Tuning a minibinder against a Streptomyces phosphopantetheine-binding protein

The target is a phosphopantetheine-binding protein from an unclassified Streptomyces, or possibly one domain of it: MSQTLSPERIRADIAELLGCDPDGIAPDENLVDLGLDSVRIMVLVERWRAAGATALEFPDLFELPELAHWTALLTGVKA

The starting design is a 79-residue helical minibinder: SISLEELFDQFIGSFERRKFRYKGSKSPEISEYIDEAMRELREFYEENKDHPSYEVKVKLLRIYEKAMIELKRIIRRNQ

The predicted pose of the binder on its target:
């Protein structure tokens, strides 16, 4: 079984909730400004915890809502 | 799914870490605002903890979101 989140999955999950093409998300764009509200961020927290990021908390994502930061947090820091 | 209690604990923890981070600030404004924000979160949680619902969790998210946005403004003007 795979519990490791990949950069591709993280991007795809965000794009799904934004309703956009994953390739259209710049790594340093503010995802909240793109329309990712706090309810949708909570959905991602729950989804990514279920996928293996069991220590992930809502403030971890909300503090700096950027693709590059979230990817580093989920793949390089929380392993 | 994240319980109301767990979400509340995450939000208080987030503000406590920031209070520690800024404890050396010469202006009391940051620490005073953090205390006020935590008080608002605690009051909301105590009032609603016996009737946890999705809607109550969303309201708690909005309180945290609003307070964190204002805290960032306060930090910026004290730099």
């Amino acid at each position: 079984m795979s519990q490791t989140l990949s950069p591709e999955r993280i991007r795809a999950d965000i794009a799904e909730l934004l309703g956009c093409d994953p390739d259209g998300i710049a790594p340093d764009e503010n995802l909240v400004d793109l329309g990712l509200d706090s309810v949708r961020i909570m959905v991602l927290v729950e989804r990514w915890r279920a996928a293996g990021a069991t220590a992930l908390e809502f403030p971890d994502l909300f503090e700096l809502p950027e693709l590059a930061h979230w990817t580093a947090l989920l793949t390089g820091v929380k392993a | 799914s994240i319980s109301l209690e767990e979400l509340f604990d995450q939000f208080i923890g987030s503000f406590e870490r920031r209070k520690f981070r800024y404890k050396g600030s010469k202006s009391p404004e940051i620490s005073e605002y953090i205390d006020e924000a935590m008080r608002e979160l605690r009051e909301f949680y105590e009032e609603n903890k016996d009737h946890p619902s999705y809607e109550v969790k969303v309201k708690l998210l909005r309180i945290y979101e609003k307070a964190m946005i204002e805290l960032k403004r306060i930090i910026r003007r004290n730099q």

The site on the target is mostly helical. It includes the hydrophobic V39, M42, V45, F58, P59 and F62, the polar S38, and the charged D37, E46, R49, E57 and E63. The binder meets it with its first and third helices and its N-terminal loop.

All structures and outcomes here are computed, with nothing measured in a lab. Each step mutates the template, meaning the best design so far, and is compared with it. Mutations are always in the binder, and target residues are labelled as such.

What do Q10→D and Y54→I do? Q10, in the first helix, rests on target E57 and P59 and hydrogen-bonds to the backbone of target F58, while Y54 only grazes target V39 and M42. The result is a large predicted loss, with no reliable bound structure. Aspartate is shorter, has no side-chain hydrogen to donate and brings negative charge near target E57, any of which could contribute.

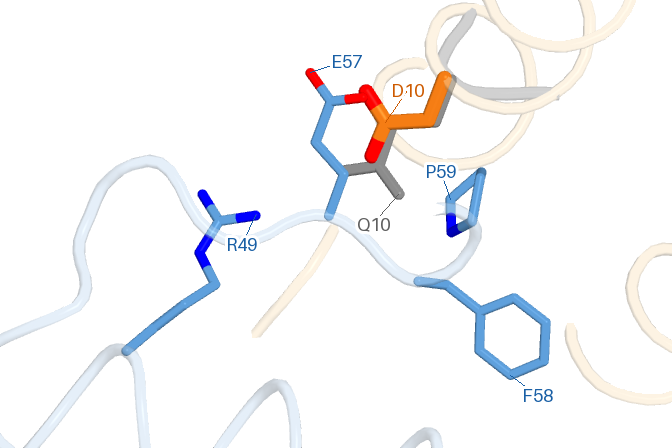
Q10→D near target E57, F58 and P59, with the old side chain in gray, the new one in orange and the target's residues in blue. These views use one predicted model apiece and draw its polar contacts as dashes; the text goes by what most predictions agree on, which may be fewer bonds.

How about L61→S with Y64→I? In the third helix, L61 lies against target M42 and F58, and Y64 against target F58 and P59. This variant is predicted to bind far more weakly, and its placement is uncertain. Both side chains shrink, probably leaving the target's hydrophobic patch poorly covered.

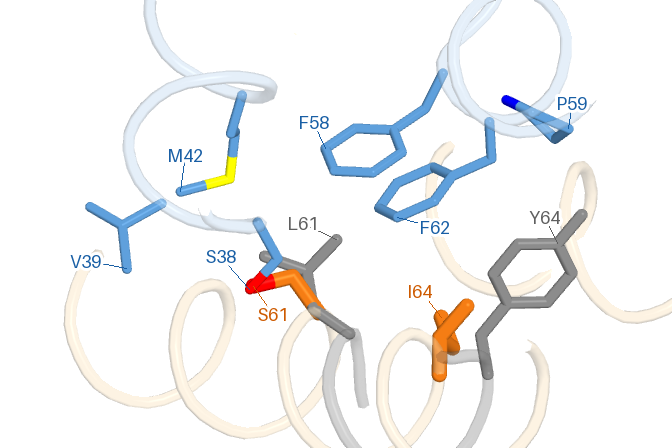
L61→S and Y64→I beside target M42, F58 and P59.

What if the first helix takes E6→I, Q10→K, S14→G and R18→G? E6 and R18 form salt bridges with target R49 and E63 respectively, Q10 bonds to the target's backbone, and S14 touches target P59. Predicted binding drops sharply, and no dependable complex emerges. Several polar interactions are at stake together, and the glycines may also loosen the helix.

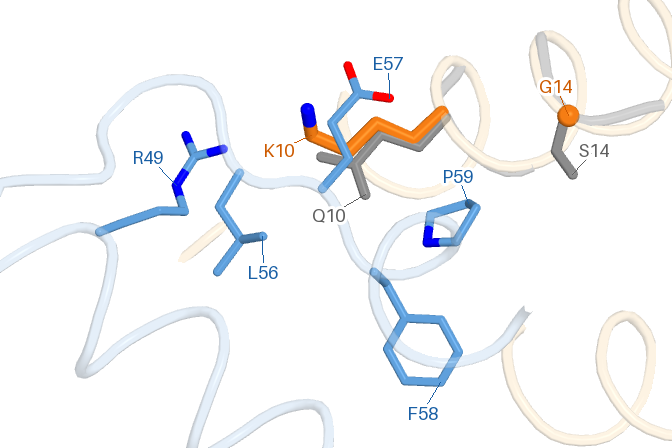
Q10→K and S14→G near target E57, F58 and P59, with the designs superimposed.

How do Q10→M and R21→L fare? Q10 holds the backbone of target F58, whereas R21 has no lasting contact. The predicted loss is large, with no clear binding position. Methionine is about as long as glutamine but lacks its amide, so the missing hydrogen bond is a plausible cause.

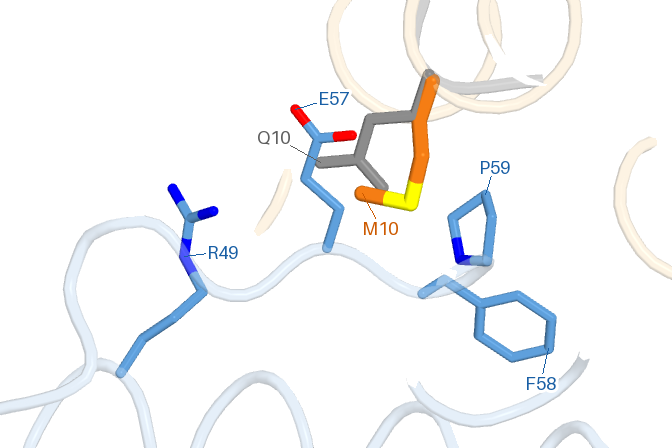
Q10→M near target E57, F58 and P59, with the designs superimposed.

What comes of V58→I and L61→F? V58 touches target V39, and L61 sits on target M42 and F58. The pair is predicted to bind much more weakly. I58 adds target M42, and F61 also reaches target S38, I41 and F62. However, R62 loses its hydrogen bond to target S38, and I2 stops packing against target E46 and R49. The extra bulk may shift the binder at the expense of existing contacts.

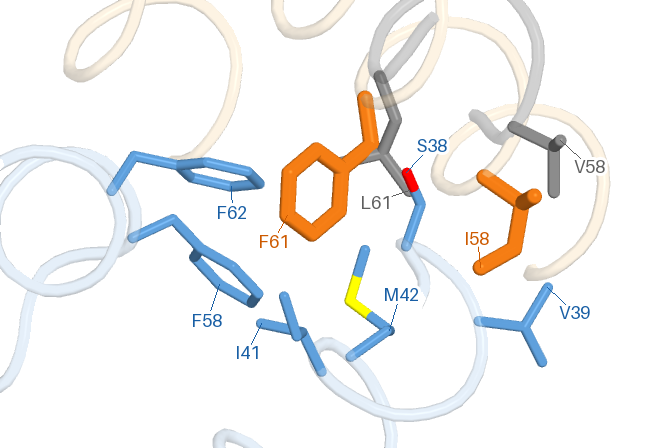
L61→F and V58→I among target S38, V39, I41, M42, F58 and F62.

And I2→M with V56→A? I2, in the N-terminal loop, lies against target V45, E46 and R49, with a backbone hydrogen bond to target E46. V56 has no regular contact. This step brings a predicted gain, and both mutations enter the template. M2 keeps the same partners and A56 stays clear of the target, so the contacts do not explain the improvement.

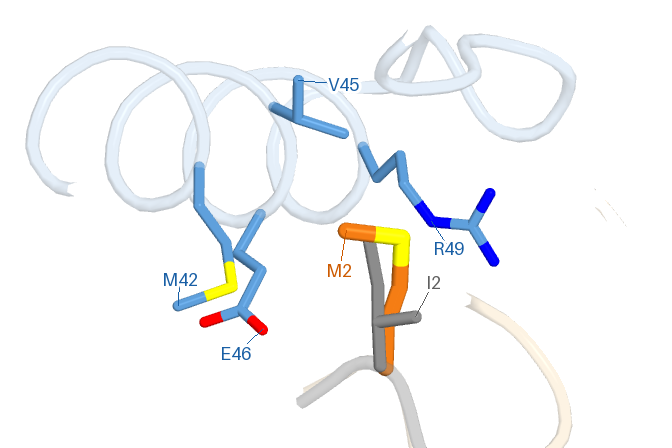
I2→M beside target M42, V45, E46 and R49.

What follows from M2→F, L61→K, E65→I and M68→R? M2 rests on target V45, E46 and R49, and L61 on target M42 and F58. E65 and M68 both touch target F62, and E65 hydrogen-bonds to target S38. A large predicted loss follows, without a trustworthy bound structure. Putting positive charges against hydrophobic side chains is probably costly, as may be removing E65's hydrogen bond.

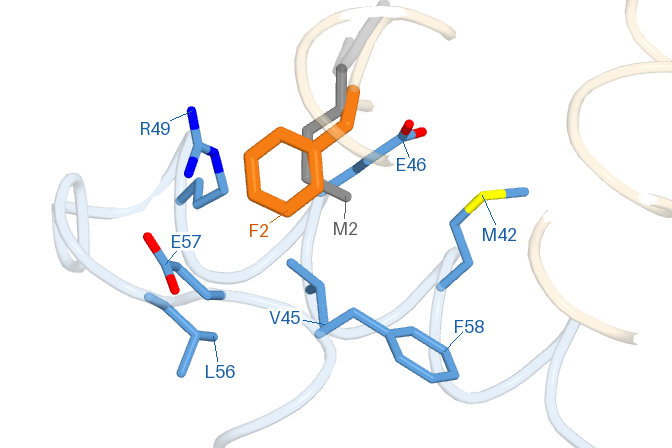
M2→F near target V45, E46 and R49, with the designs superimposed.

Where do S1→D, L7→A, R62→K and Y64→H lead? S1 brushes target E46, L7 brushes target M42 and F58, R62 bonds to target S38, and Y64 covers target F58 and P59. The variant is predicted to bind far more weakly and finds no convincing position. Alanine and histidine offer less hydrophobic surface, a possible cause that this step cannot isolate.

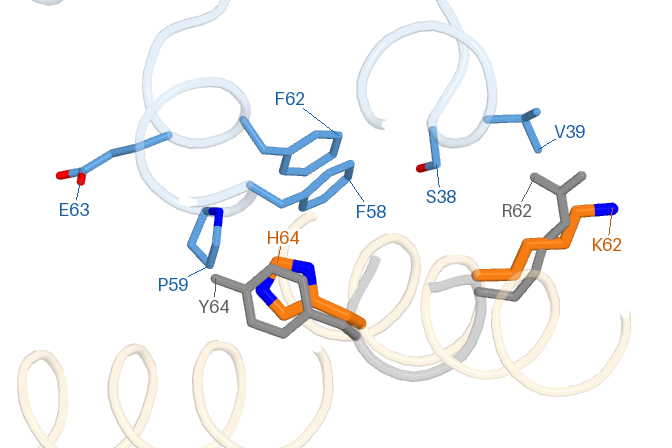
Y64→H and R62→K near target S38, F58 and P59.

What about R18→I, F20→K, K23→A and R62→K? R18 makes the salt bridge to target E63 and R62 the hydrogen bond to target S38, while F20 and K23 have no steady partners. This design is predicted to bind more tightly and becomes the template. I18 only grazes target E63, so that salt bridge appears dispensable, and K62 keeps the bond to target S38. M2 and L7 now pack against target M42, and E65 gains a hydrogen bond to the backbone of target S38. The binder may be seated more snugly, though no single mutation can take the credit.

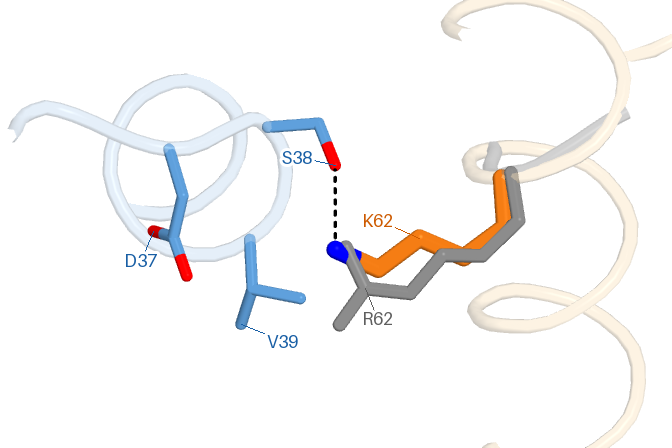
R62→K beside target D37, S38 and V39.

How does the template respond to Q10→N and L61→N? Q10 bonds to the backbone of target F58, and L61 meets that residue's side chain and target M42. Predicted binding falls steeply, leaving the complex ill-defined. Asparagine may be too short at position 10 and too polar at 61.

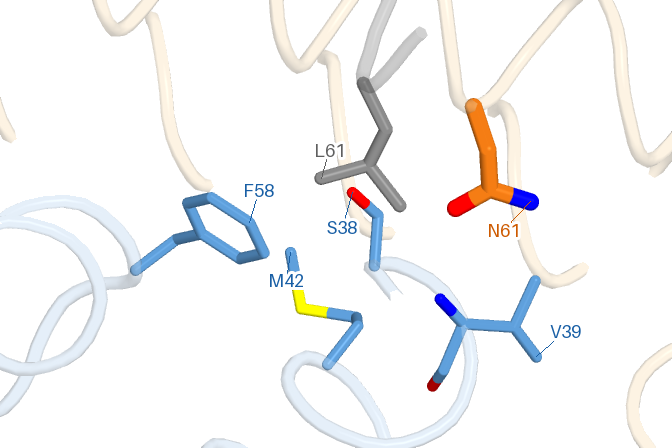
L61→N near target S38, M42 and F58.

What happens with S1→N and L61→M? S1 skims target E46, and L61 lies on target M42 and F58. The answer is a predicted loss, though a more moderate one. N1 still skims target E46, and M61 keeps leucine's partners while adding target S38. E65, meanwhile, loses its packing against that serine and its bond to the serine's backbone, so the longer methionine may be crowding it.

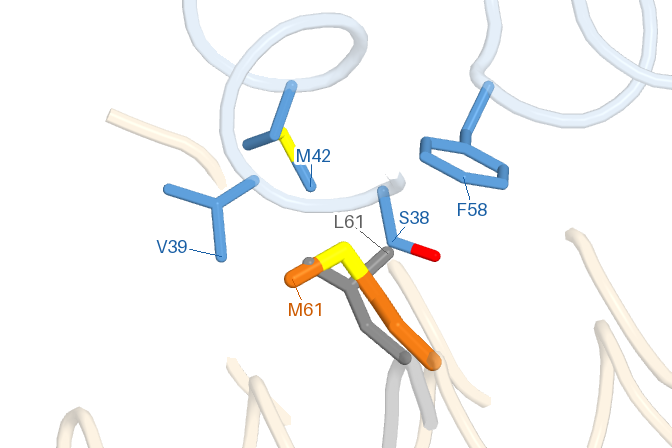
L61→M beside target S38, M42 and F58.

What is the effect of L7→W, Q10→K, F11→V and S14→L? L7 touches target M42, while Q10, F11 and S14 surround target P59. Q10 and F11 also engage target F58, and S14 now bonds to target E63. The predicted loss is large, and no reliable arrangement appears. Tryptophan and leucine may crowd this face of the helix, while valine offers much less cover than phenylalanine.

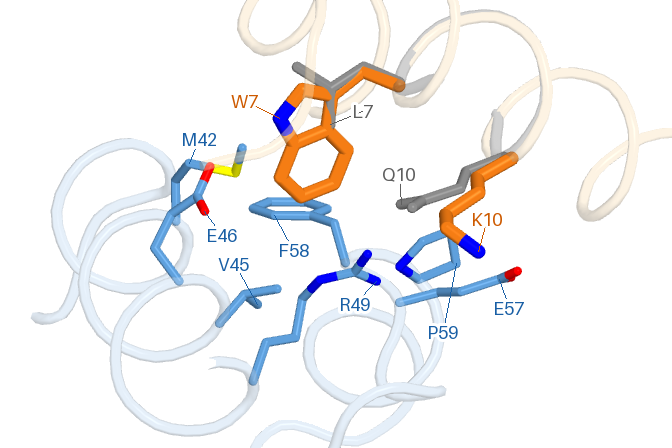
Q10→K and L7→W near target M42, E57, F58 and P59, with the designs superimposed.

What do M2→I and N48→H change? M2 lies against target M42, V45 and R49, and N48, in the second helix, has no steady contact. Predicted binding is essentially unchanged, so the template stays. I2 lets go of target V45 but keeps the other partners and the backbone bond to target E46, and H48 stays off the target. Either hydrophobic residue seems to serve at position 2.

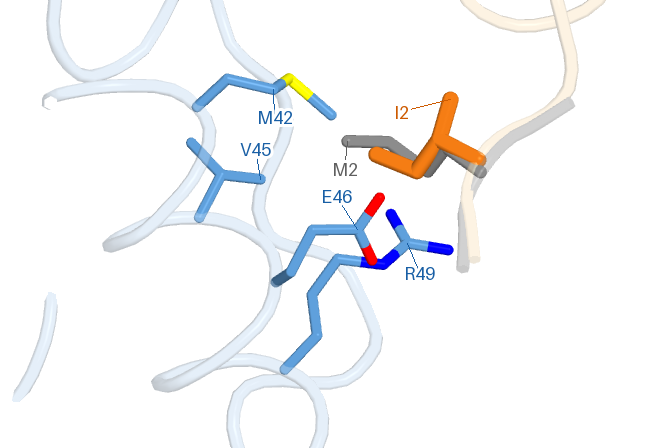
M2→I beside target M42, V45, E46 and R49.

How do V58→N and K72→P play out? V58 now barely reaches target V39, while K72 rests on target E63 and hydrogen-bonds to the backbone of target F62 and E63. The variant is predicted to bind much more weakly, and it docks differently. N58 has no steady contact, and P72 touches target P59 and E63 without hydrogen bonds. Proline lacks lysine's amino group and may also distort the helix.

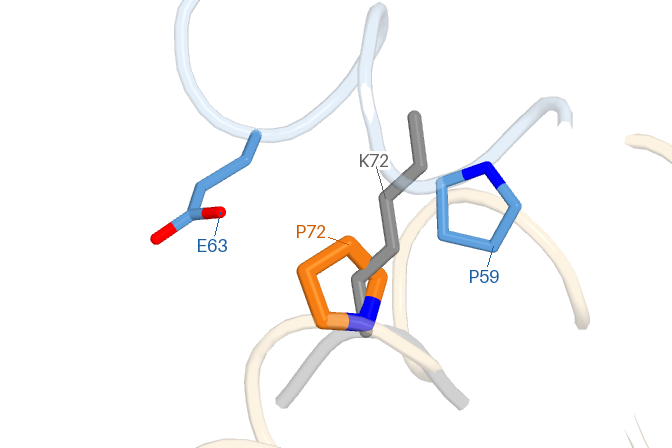
K72→P near target P59 and E63, with the designs superimposed.

What of E6→A, L61→I, K62→I and E65→L? E6 grazes target R49, L61 sits on target M42 and F58, and K62 and E65 both hydrogen-bond to target S38. They bring a large predicted loss and an uncertain placement. Hydrophobic side chains cannot supply those bonds to the serine, and isoleucine's branching may fit poorly at 61.

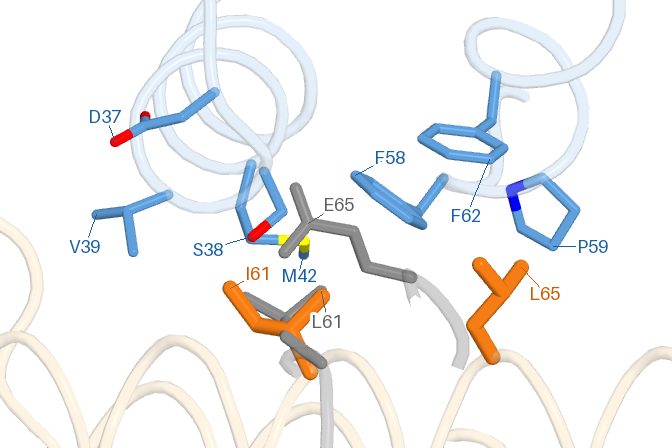
L61→I and E65→L near target S38, M42, F58 and F62.

What does Q10→N do alongside K62→M? The old residues hydrogen-bond to the backbone of target F58 and to target S38, respectively. Binding is predicted to be far weaker. N10 still touches target E57 and P59, but its hydrogen bond goes to E57 instead. M62 loses steady contact, E65 loses the backbone of target S38, and M2 slips off target V45. Asparagine's amide apparently falls short of the backbone, and methionine offers the serine no comparable bond.

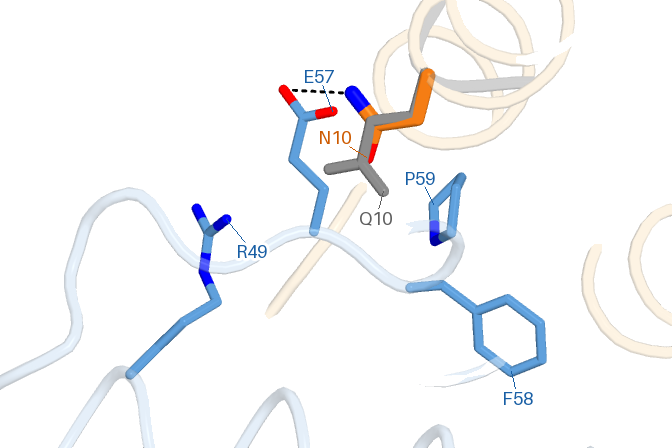
Q10→N beside target E57, F58 and P59.

And the combination Q10→H, R17→N, R21→Y and K62→L? Q10 and K62 make those same hydrogen bonds, while R17 brushes target P59 and E63, and R21 brushes target E63. The predicted loss is again large, with no dependable complex. Leucine cannot bond to target S38, and histidine's ring may not reproduce glutamine's reach.

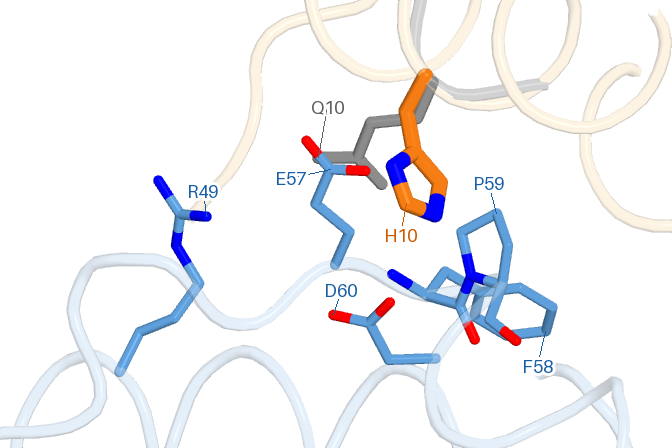
Q10→H near target E57, F58 and P59, with the designs superimposed.

What results from V58→M, Y64→R, I69→M and K72→Y? V58 grazes target V39, Y64 spans target F58, P59 and F62, I69 has no regular partner, and K72 bonds to the backbone of target F62 and E63. The design is predicted to bind far more weakly, and where it sits is unclear. Arginine likely suits the hydrophobic patch poorly, and tyrosine may be unable to replace lysine's bonds.

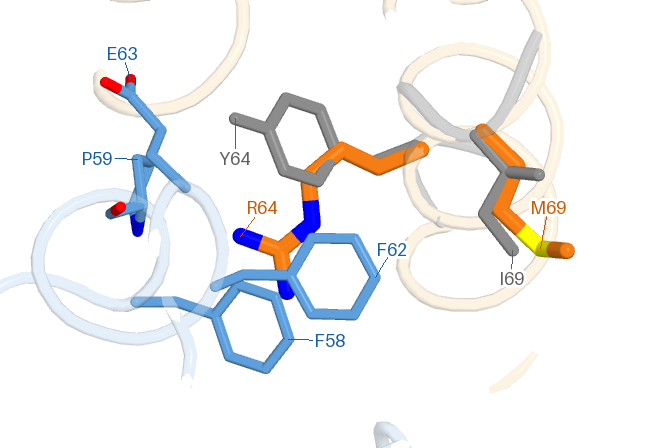
Y64→R and I69→M near target F58, P59 and F62, with the designs superimposed.

What do F11→P and K72→M bring? F11 covers target F58 and P59, and K72 holds the backbone of target F62 and E63. The outcome is a large predicted loss. P11 only skims target P59, and M72 has no lasting contact. V58 settles onto target V39, but M2 leaves target M42 and R49, and Y64 leaves target P59. Losing the ring and the amino group, perhaps with a kink in the first helix, probably unseats the binder.

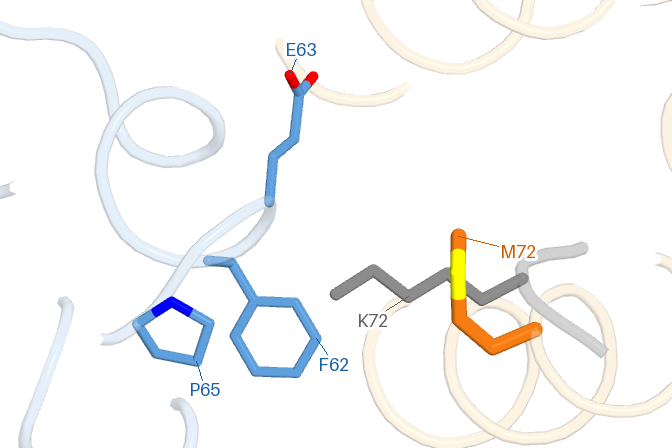
K72→M near target F62, E63 and P65.

The best design overall carries I2→M, V56→A, R18→I, F20→K, K23→A and R62→K. It has a confidently modelled interface and is predicted to bind far more tightly than the starting design: SMSLEELFDQFIGSFERIKKRYAGSKSPEISEYIDEAMRELREFYEENKDHPSYEAKVKLLKIYEKAMIELKRIIRRNQ

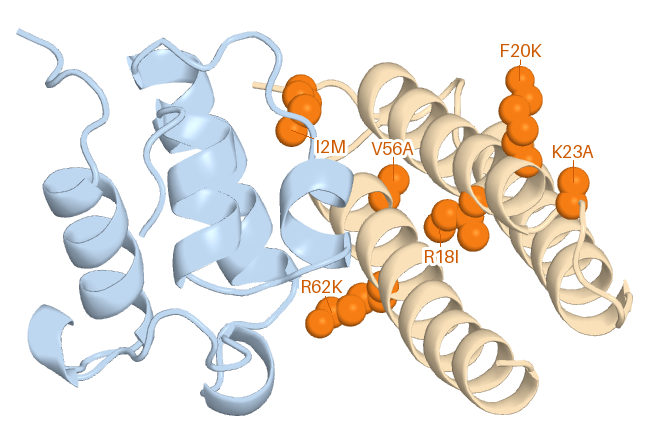
The final complex, with the target in pale blue, the binder in pale orange and the side chains that differ from the start as orange spheres.

What does this target want from a binder? Every step combines mutations, so preferences at single positions are inferences. The predictions favor close hydrophobic cover over target M42, F58, P59 and F62, supplied by the binder's L7, F11, L61, Y64 and M68. That means aromatic rings at 11 and 64 and leucine at 61, where every replacement, even a similar one, comes with a predicted loss. Position 2 accepts methionine or isoleucine near target M42 and R49.

Around that patch, the predictions favor polar side chains of the right reach: glutamine at 10 for the backbone of target F58, a small serine at 14 by target P59 and E63, lysine or arginine at 62 and glutamate at 65 for target S38, and lysine at 72 for the backbone of target F62 and E63. They disfavor charge on the hydrophobic patch, extra bulk at 61, prolines in the contacting helices, and hydrophobic replacements for the residues that hydrogen-bond to target S38 or the target's backbone.